Replacements in a nanobody against a Paenibacillus acetyltransferase

The target is an N-acetylglutamate synthase-like GNAT family acetyltransferase from Paenibacillus.

Target sequence: MKDFQVELWLREARMEDSVLVTKLIRESFQAQAQQLGLTEAEYPHYVAFEREKDSRERIIDTTVVVLYHLSNVPIGTIGYYAEGNNGIIERLAILPAYRGRSYGKELLQSAENDLFAVHDCQTVSISIAACFEKLQRYYESMKYVAIEKKKYPSLPFEVLHMQKTLDSWRRFYE

Starting nanobody, numbered sequentially along the chain: QVQLQESGGGLVQPGGSLRLSCAASGTKSFLFSMGWYRQAPGKERELVASITSSDRTNYAESVEGRFTISRDNVKNTLYLQMNSLKPEDTAMYYCRDFFRDSWGQGTQVTVSS

All structures and effects on binding described here come from a predictive model, and none from a laboratory measurement.

The first mutant is S53G+Y59R, both in CDR2 of the nanobody. S53 rests against the target's S110, while Y59 makes no lasting contact. The pair ranks worse, so the starting sequence remains the working design. The G53 backbone hydrogen-bonds to target E106 and N113, R59 only grazes target F4, and the binder's F30 loses target A117. Glycine may loosen the loop, but the effects of the two replacements cannot be separated.

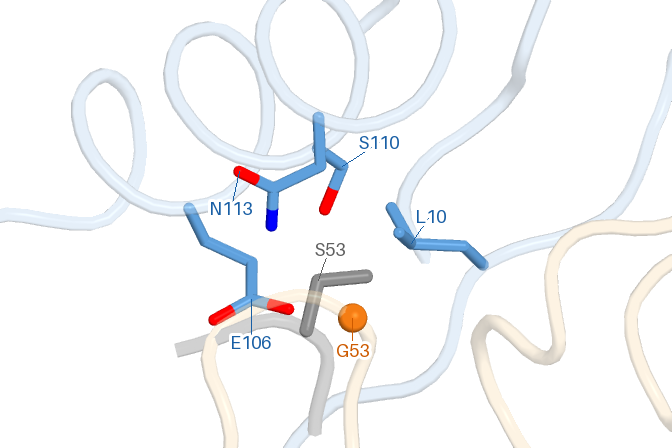
S53G near target L10, E106, S110 and N113, with the old side chain in gray, the new one in orange and target residues in blue. In every panel, a dashed line is a polar contact in that particular model; the text counts only contacts that most of the models share.

F99Y adds a hydroxyl in CDR3. F99 lies against target L10, R11, E12 and V65, and its backbone pairs with those of L10 and E12. Predicted binding is weaker, and phenylalanine stays. Tyrosine keeps the packing and hydrogen-bonds to target Y80, but the backbone bond to L10 disappears. Making room for the hydroxyl probably shifts the residue out of its best alignment with the target strand.

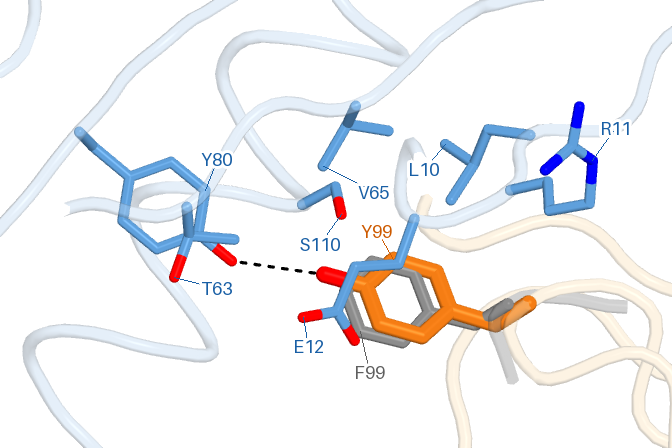
F99Y with target L10, R11, E12, V65 and Y80.

F32R concerns CDR1, where F32 leans on N113 and D114 of a target helix. This mutant is a far poorer predicted binder and is discarded. The model cannot place it with confidence, so there are no reliable contacts to interpret. A long, charged side chain may be hard to accommodate here, even with an aspartate nearby.

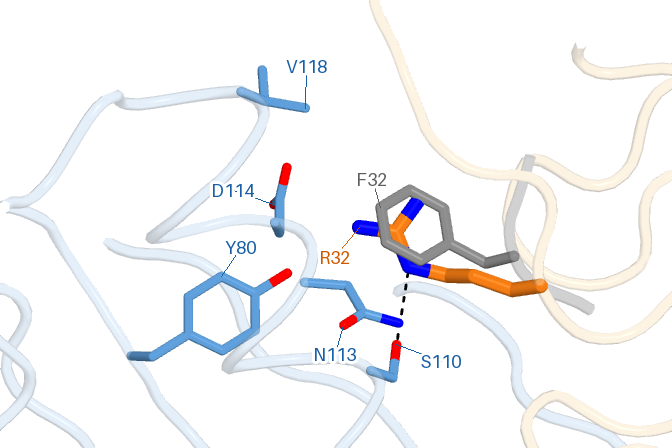
F32R with target S110, N113 and D114.

T52Y enlarges a CDR2 residue that touches target L8 and E106 and hydrogen-bonds to the latter. The replacement is predicted to be neutral and is not kept. Tyrosine gives up E106, lies against target V6 and L8, and bonds to the backbone of E7. Elsewhere, the binder's S33 gains a hydrogen bond to target E106, while F99 loses its backbone bond to target E12. Gains and losses appear to cancel.

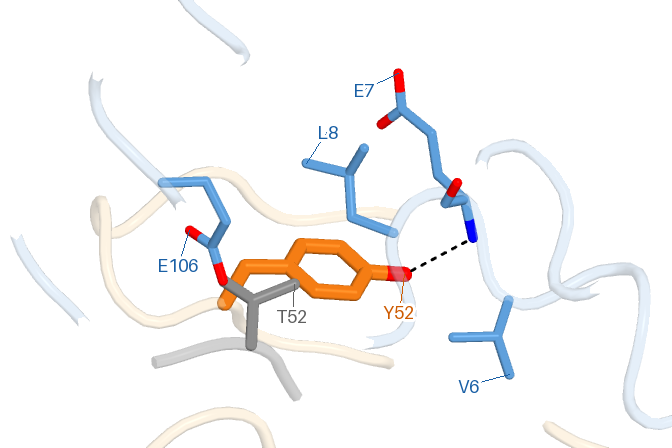
T52Y with target V6, E7, L8 and E106.

F32K puts lysine in place of the CDR1 ring that lies on target N113 and D114. It ranks far worse and is dropped. K32 forms a salt bridge with D114 and hydrogen bonds with target S110, but the binder's S33 stops packing against target L10, and its D101 loses a salt bridge to target R14. Together with the arginine result, this suggests that a long, positive side chain fits poorly here, even when it finds a charged partner.

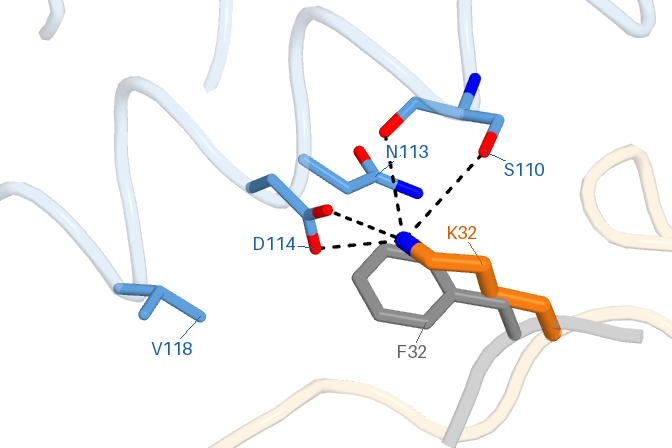
F32K with target S110, N113 and D114.

S53F+Y59W introduces large aromatic residues into CDR2, replacing the serine against target S110 and a tyrosine with no persistent partner. By the score it is greatly inferior, and neither replacement is retained. F53 spreads over target Q109, S110, N113 and Y173, while W59 just brushes target F4. The binder's F32 loses target N113, so the new ring at 53 may crowd its neighbor, though W59 could also contribute.

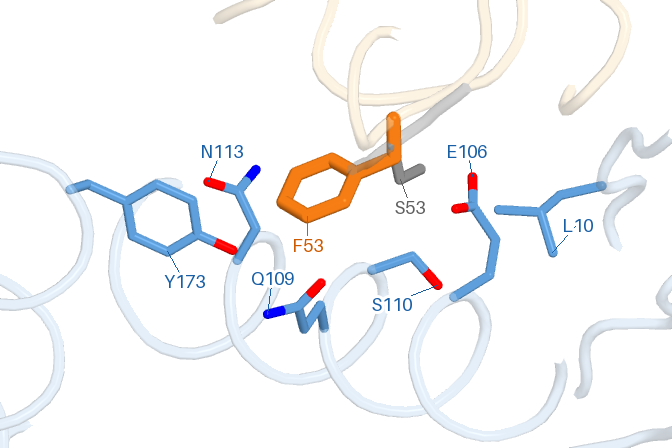
S53F with target E106, Q109, S110, N113 and Y173.

F32Q+Y59S replaces the CDR1 phenylalanine on target N113 and D114, along with the CDR2 tyrosine that lacks a regular contact. The mutant ranks better and becomes the working design. Q32 sits against target S110 and hydrogen-bonds to its backbone and to N113. The binder's R100 gains a salt bridge to target D114, while S59 hardly reaches target F4. An uncharged amide plausibly suits this polar helix face, but neither replacement is tested alone, so the credit belongs to the pair.

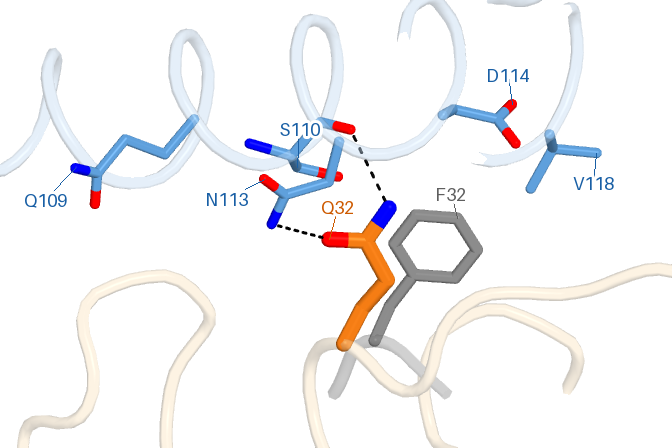
F32Q with target S110, N113 and D114.

R56N shortens a CDR2 side chain that lies against target L8. It is predicted to be deleterious, so arginine remains. Asparagine holds no stable contact with the target, and a new hydrogen bond from the binder's S53 to target E106 does not make up the difference. Arginine's long hydrocarbon stem probably supplies useful cover for the leucine.

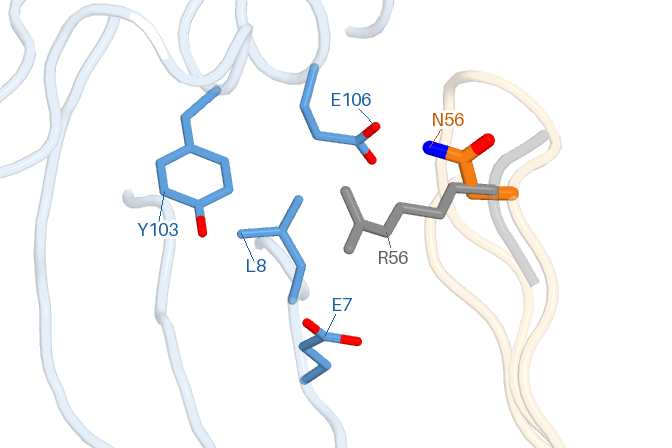
R56N with target E7, L8, Y103 and E106.

N58S trims a CDR2 residue that, in the working design, touches target F4. Predicted binding is about the same, and the replacement is left behind. Serine touches F4 too, which suggests that this contact does not need the amide.

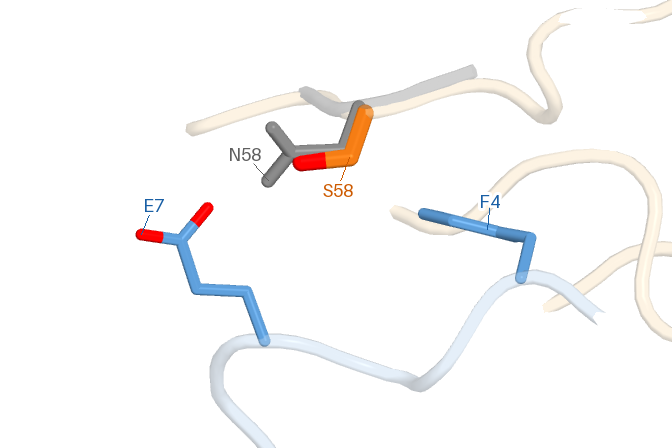
N58S with target F4 and E7.

S54T adds a methyl group in CDR2, where S54 hydrogen-bonds to target E106 through both backbone and side chain. The result is a better predicted binder, and T54 joins the working design. Threonine preserves those bonds and also packs against target K105, E106 and Q109. The neighboring binder residue, S53, gains hydrogen bonds to target E106 and Y173. The methyl probably fills space against the helix while the hydroxyl keeps its partner.

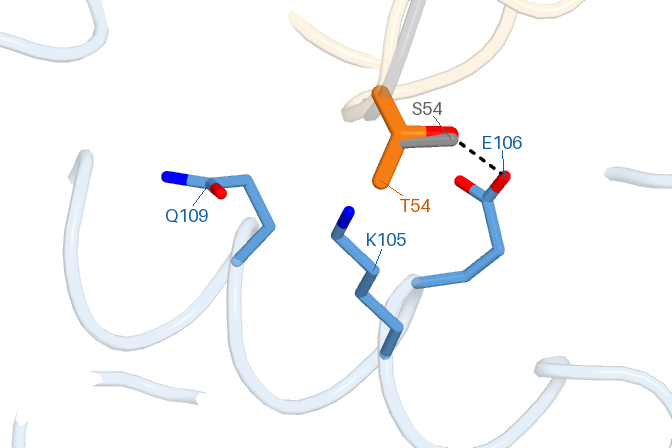
S54T with target K105, E106 and Q109.

S53L replaces the CDR2 serine that now bonds to target E106 and Y173 and rests on S110. This mutant is inferior by the score and is set aside. Leucine contacts target Q109 and S110, but of the serine's hydrogen bonds it keeps only the one from its backbone to E106. Within the binder, Q32 loses its bond to target N113, S33 its bond to target L10, and T54 its contact with target Q109. Leucine's bulk seems to disturb the surrounding fit.

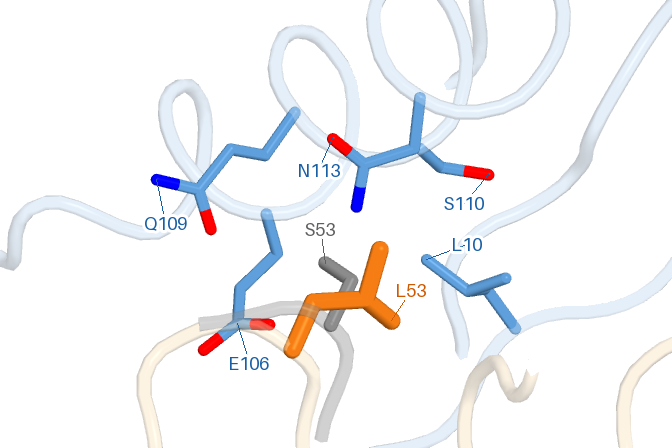
S53L with target L10, E106, Q109, S110 and N113.

D101G removes the CDR3 carboxylate that forms a salt bridge with target R14. The ranking is essentially unchanged, and aspartate is retained. Glycine makes no lasting contact, and the binder's S53 also loses its bond to target Y173. The salt bridge apparently contributes little, as is common when water can compete for both charges.

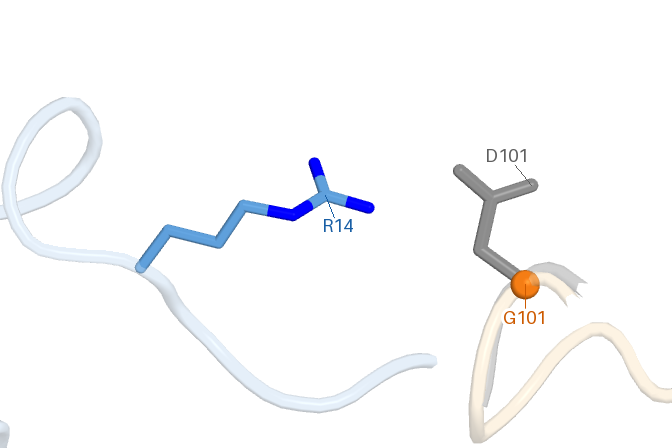
D101G with target R14.

S33T adds a methyl group in CDR1, where S33 lies against target L10 and hydrogen-bonds to its backbone. Predicted binding is much weaker, so serine stays. Threonine touches target W9 and loses both interactions with L10. The branch probably prevents the hydroxyl from reaching the strand. The same chemical step that helps at binder position 54 is thus costly in another setting.

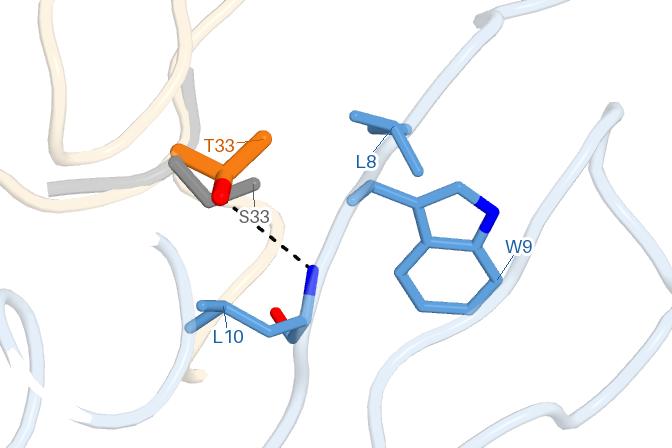
S33T with target L8, W9 and L10.

S29I replaces a CDR1 serine that only skims target V118. It ranks worse and is not carried forward. Isoleucine finds no consistent partner. The binder's K28 loses its contact with target V118 and its salt bridge to D120, and its F30 leaves target N113, which the binder's L31 now touches. These shifts suggest that the replacement rearranges the loop unfavorably.

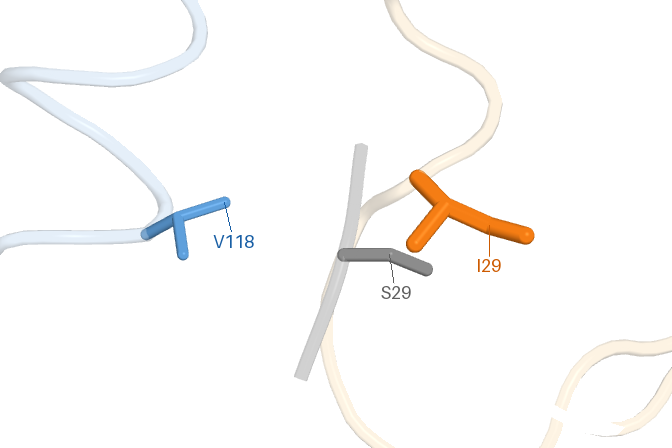
S29I with target V118.

D101E lengthens the CDR3 acid paired with target R14. The effect is predicted to be neutral, and the working design keeps aspartate. Glutamate retains R14 and adds both packing and a salt bridge with target R11. Since neither removing nor extending the acid matters much, this position seems to have little influence.

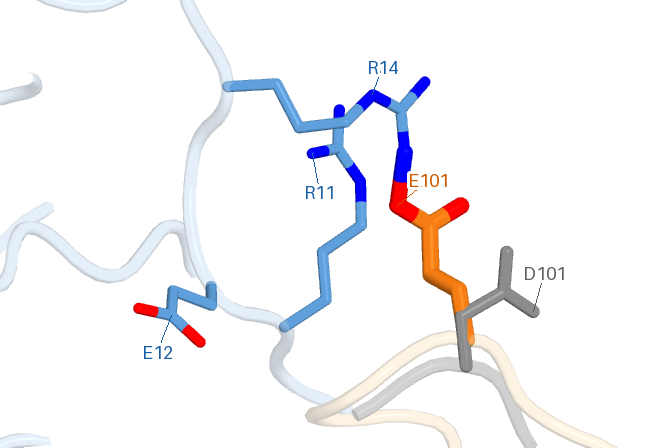
D101E with target R11, E12 and R14.

S53P puts proline in place of the CDR2 serine that touches target S110 and bonds to E106 and Y173. The mutant is superior by the score and becomes the working design. Proline gives up those hydrogen bonds and nestles against target L10, Q109 and S110, while the binder's F99 loses contact with target R11. The compact ring probably fills the space between strand and helix without the crowding suspected for leucine and phenylalanine, and it may also steady the loop.

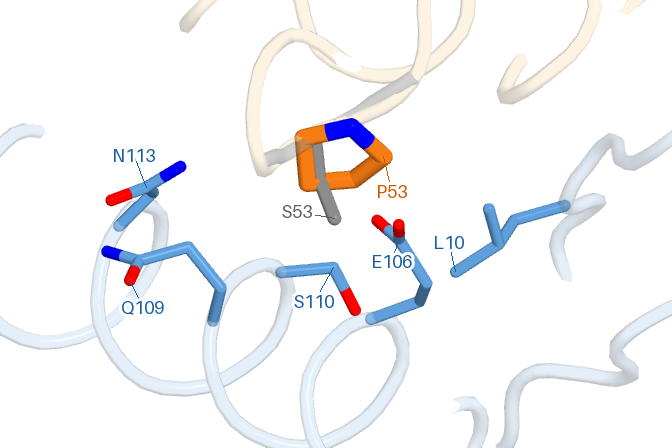
S53P with target L10, E106, Q109 and S110.

P53L+F99L changes both CDR2 and CDR3. P53 contacts target L10, Q109 and S110, while F99 lies on target L10, E12 and V65 and pairs with the backbones of L10 and E12. The combination is predicted to be strongly deleterious and is rejected. L99 preserves those interactions and adds target R11. L53 loses L10 and reaches target N113, while the binder's Q32 loses its bond to N113 and T54 loses target Q109. This resembles the disturbance seen with S53L, but a cost from removing the ring at 99 cannot be excluded.

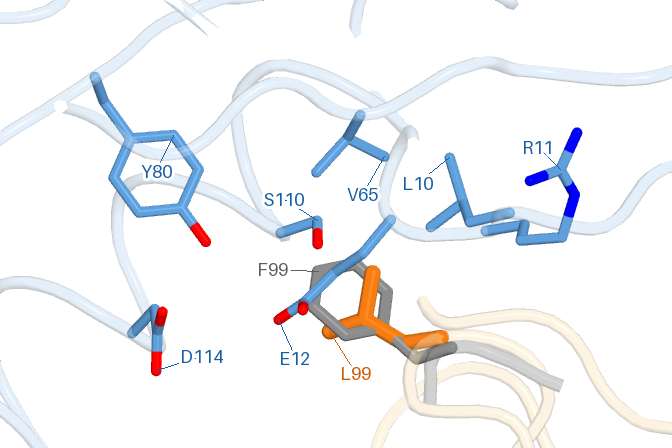
F99L with target L10, R11, E12 and V65.

S33E places a longer, acidic side chain at the CDR1 position that touches target L10 and bonds to its backbone. It is a much poorer predicted binder, and serine is kept. Glutamate maintains the hydrogen bond but no longer packs against L10. The binder's F99 loses its backbone bond to target L10, T52 loses target L8, and N58 loses target E7. As with threonine, the likely problem is too little room beside the strand.

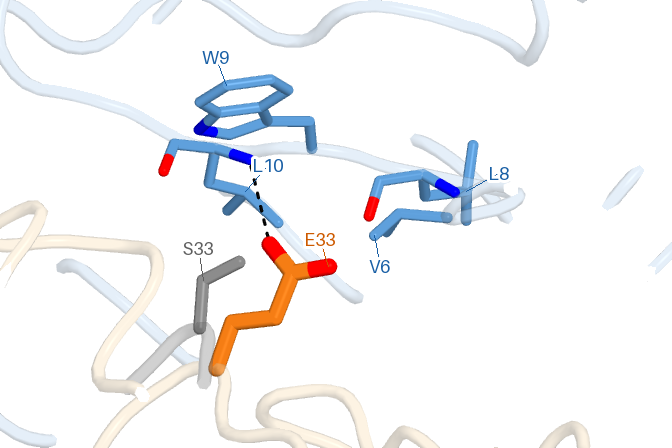
S33E with target V6, L8, W9 and L10.

The best design overall carries F32Q+S53P+S54T+Y59S. It ranks far better than the starting nanobody, and its interface is predicted with confidence.

Final sequence: QVQLQESGGGLVQPGGSLRLSCAASGTKSFLQSMGWYRQAPGKERELVASITPTDRTNSAESVEGRFTISRDNVKNTLYLQMNSLKPEDTAMYYCRDFFRDSWGQGTQVTVSS

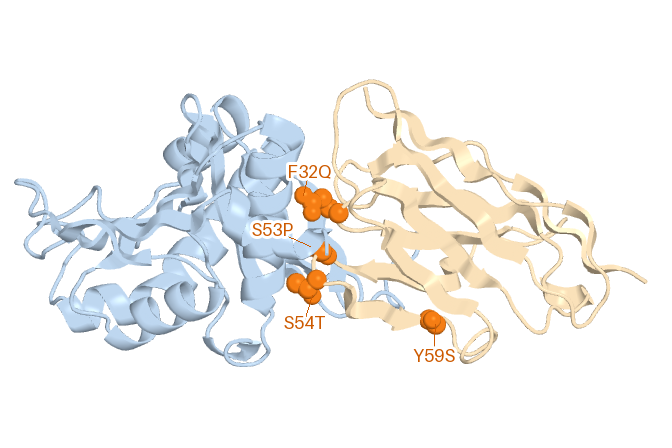
The whole final complex, with the target in pale blue, the binder in pale orange and the side chains that differ from the start as orange spheres.

The predictions favor a binder that fits closely against both the target strand from L8 to E12 and the helix from K105 to V118. Along the strand, they favor a small serine at binder position 33, phenylalanine at 99 with its backbone paired to target L10 and E12, and a long arginine at 56 covering target L8. Along the helix, they favor threonine at binder position 54 to bond to target E106, compact proline at 53, and uncharged glutamine at 32, although glutamine is assessed only together with S59. Binder positions 52, 58 and 101 tolerate the replacements tried without a gain.

The predictions argue against long positive side chains at binder position 32, larger residues at 33, bulky ones at 53, isoleucine at 29, asparagine at 56 and tyrosine at 99. For this target, a new salt bridge or a wider contact patch appears to matter less than a side chain that fits without displacing its neighbors.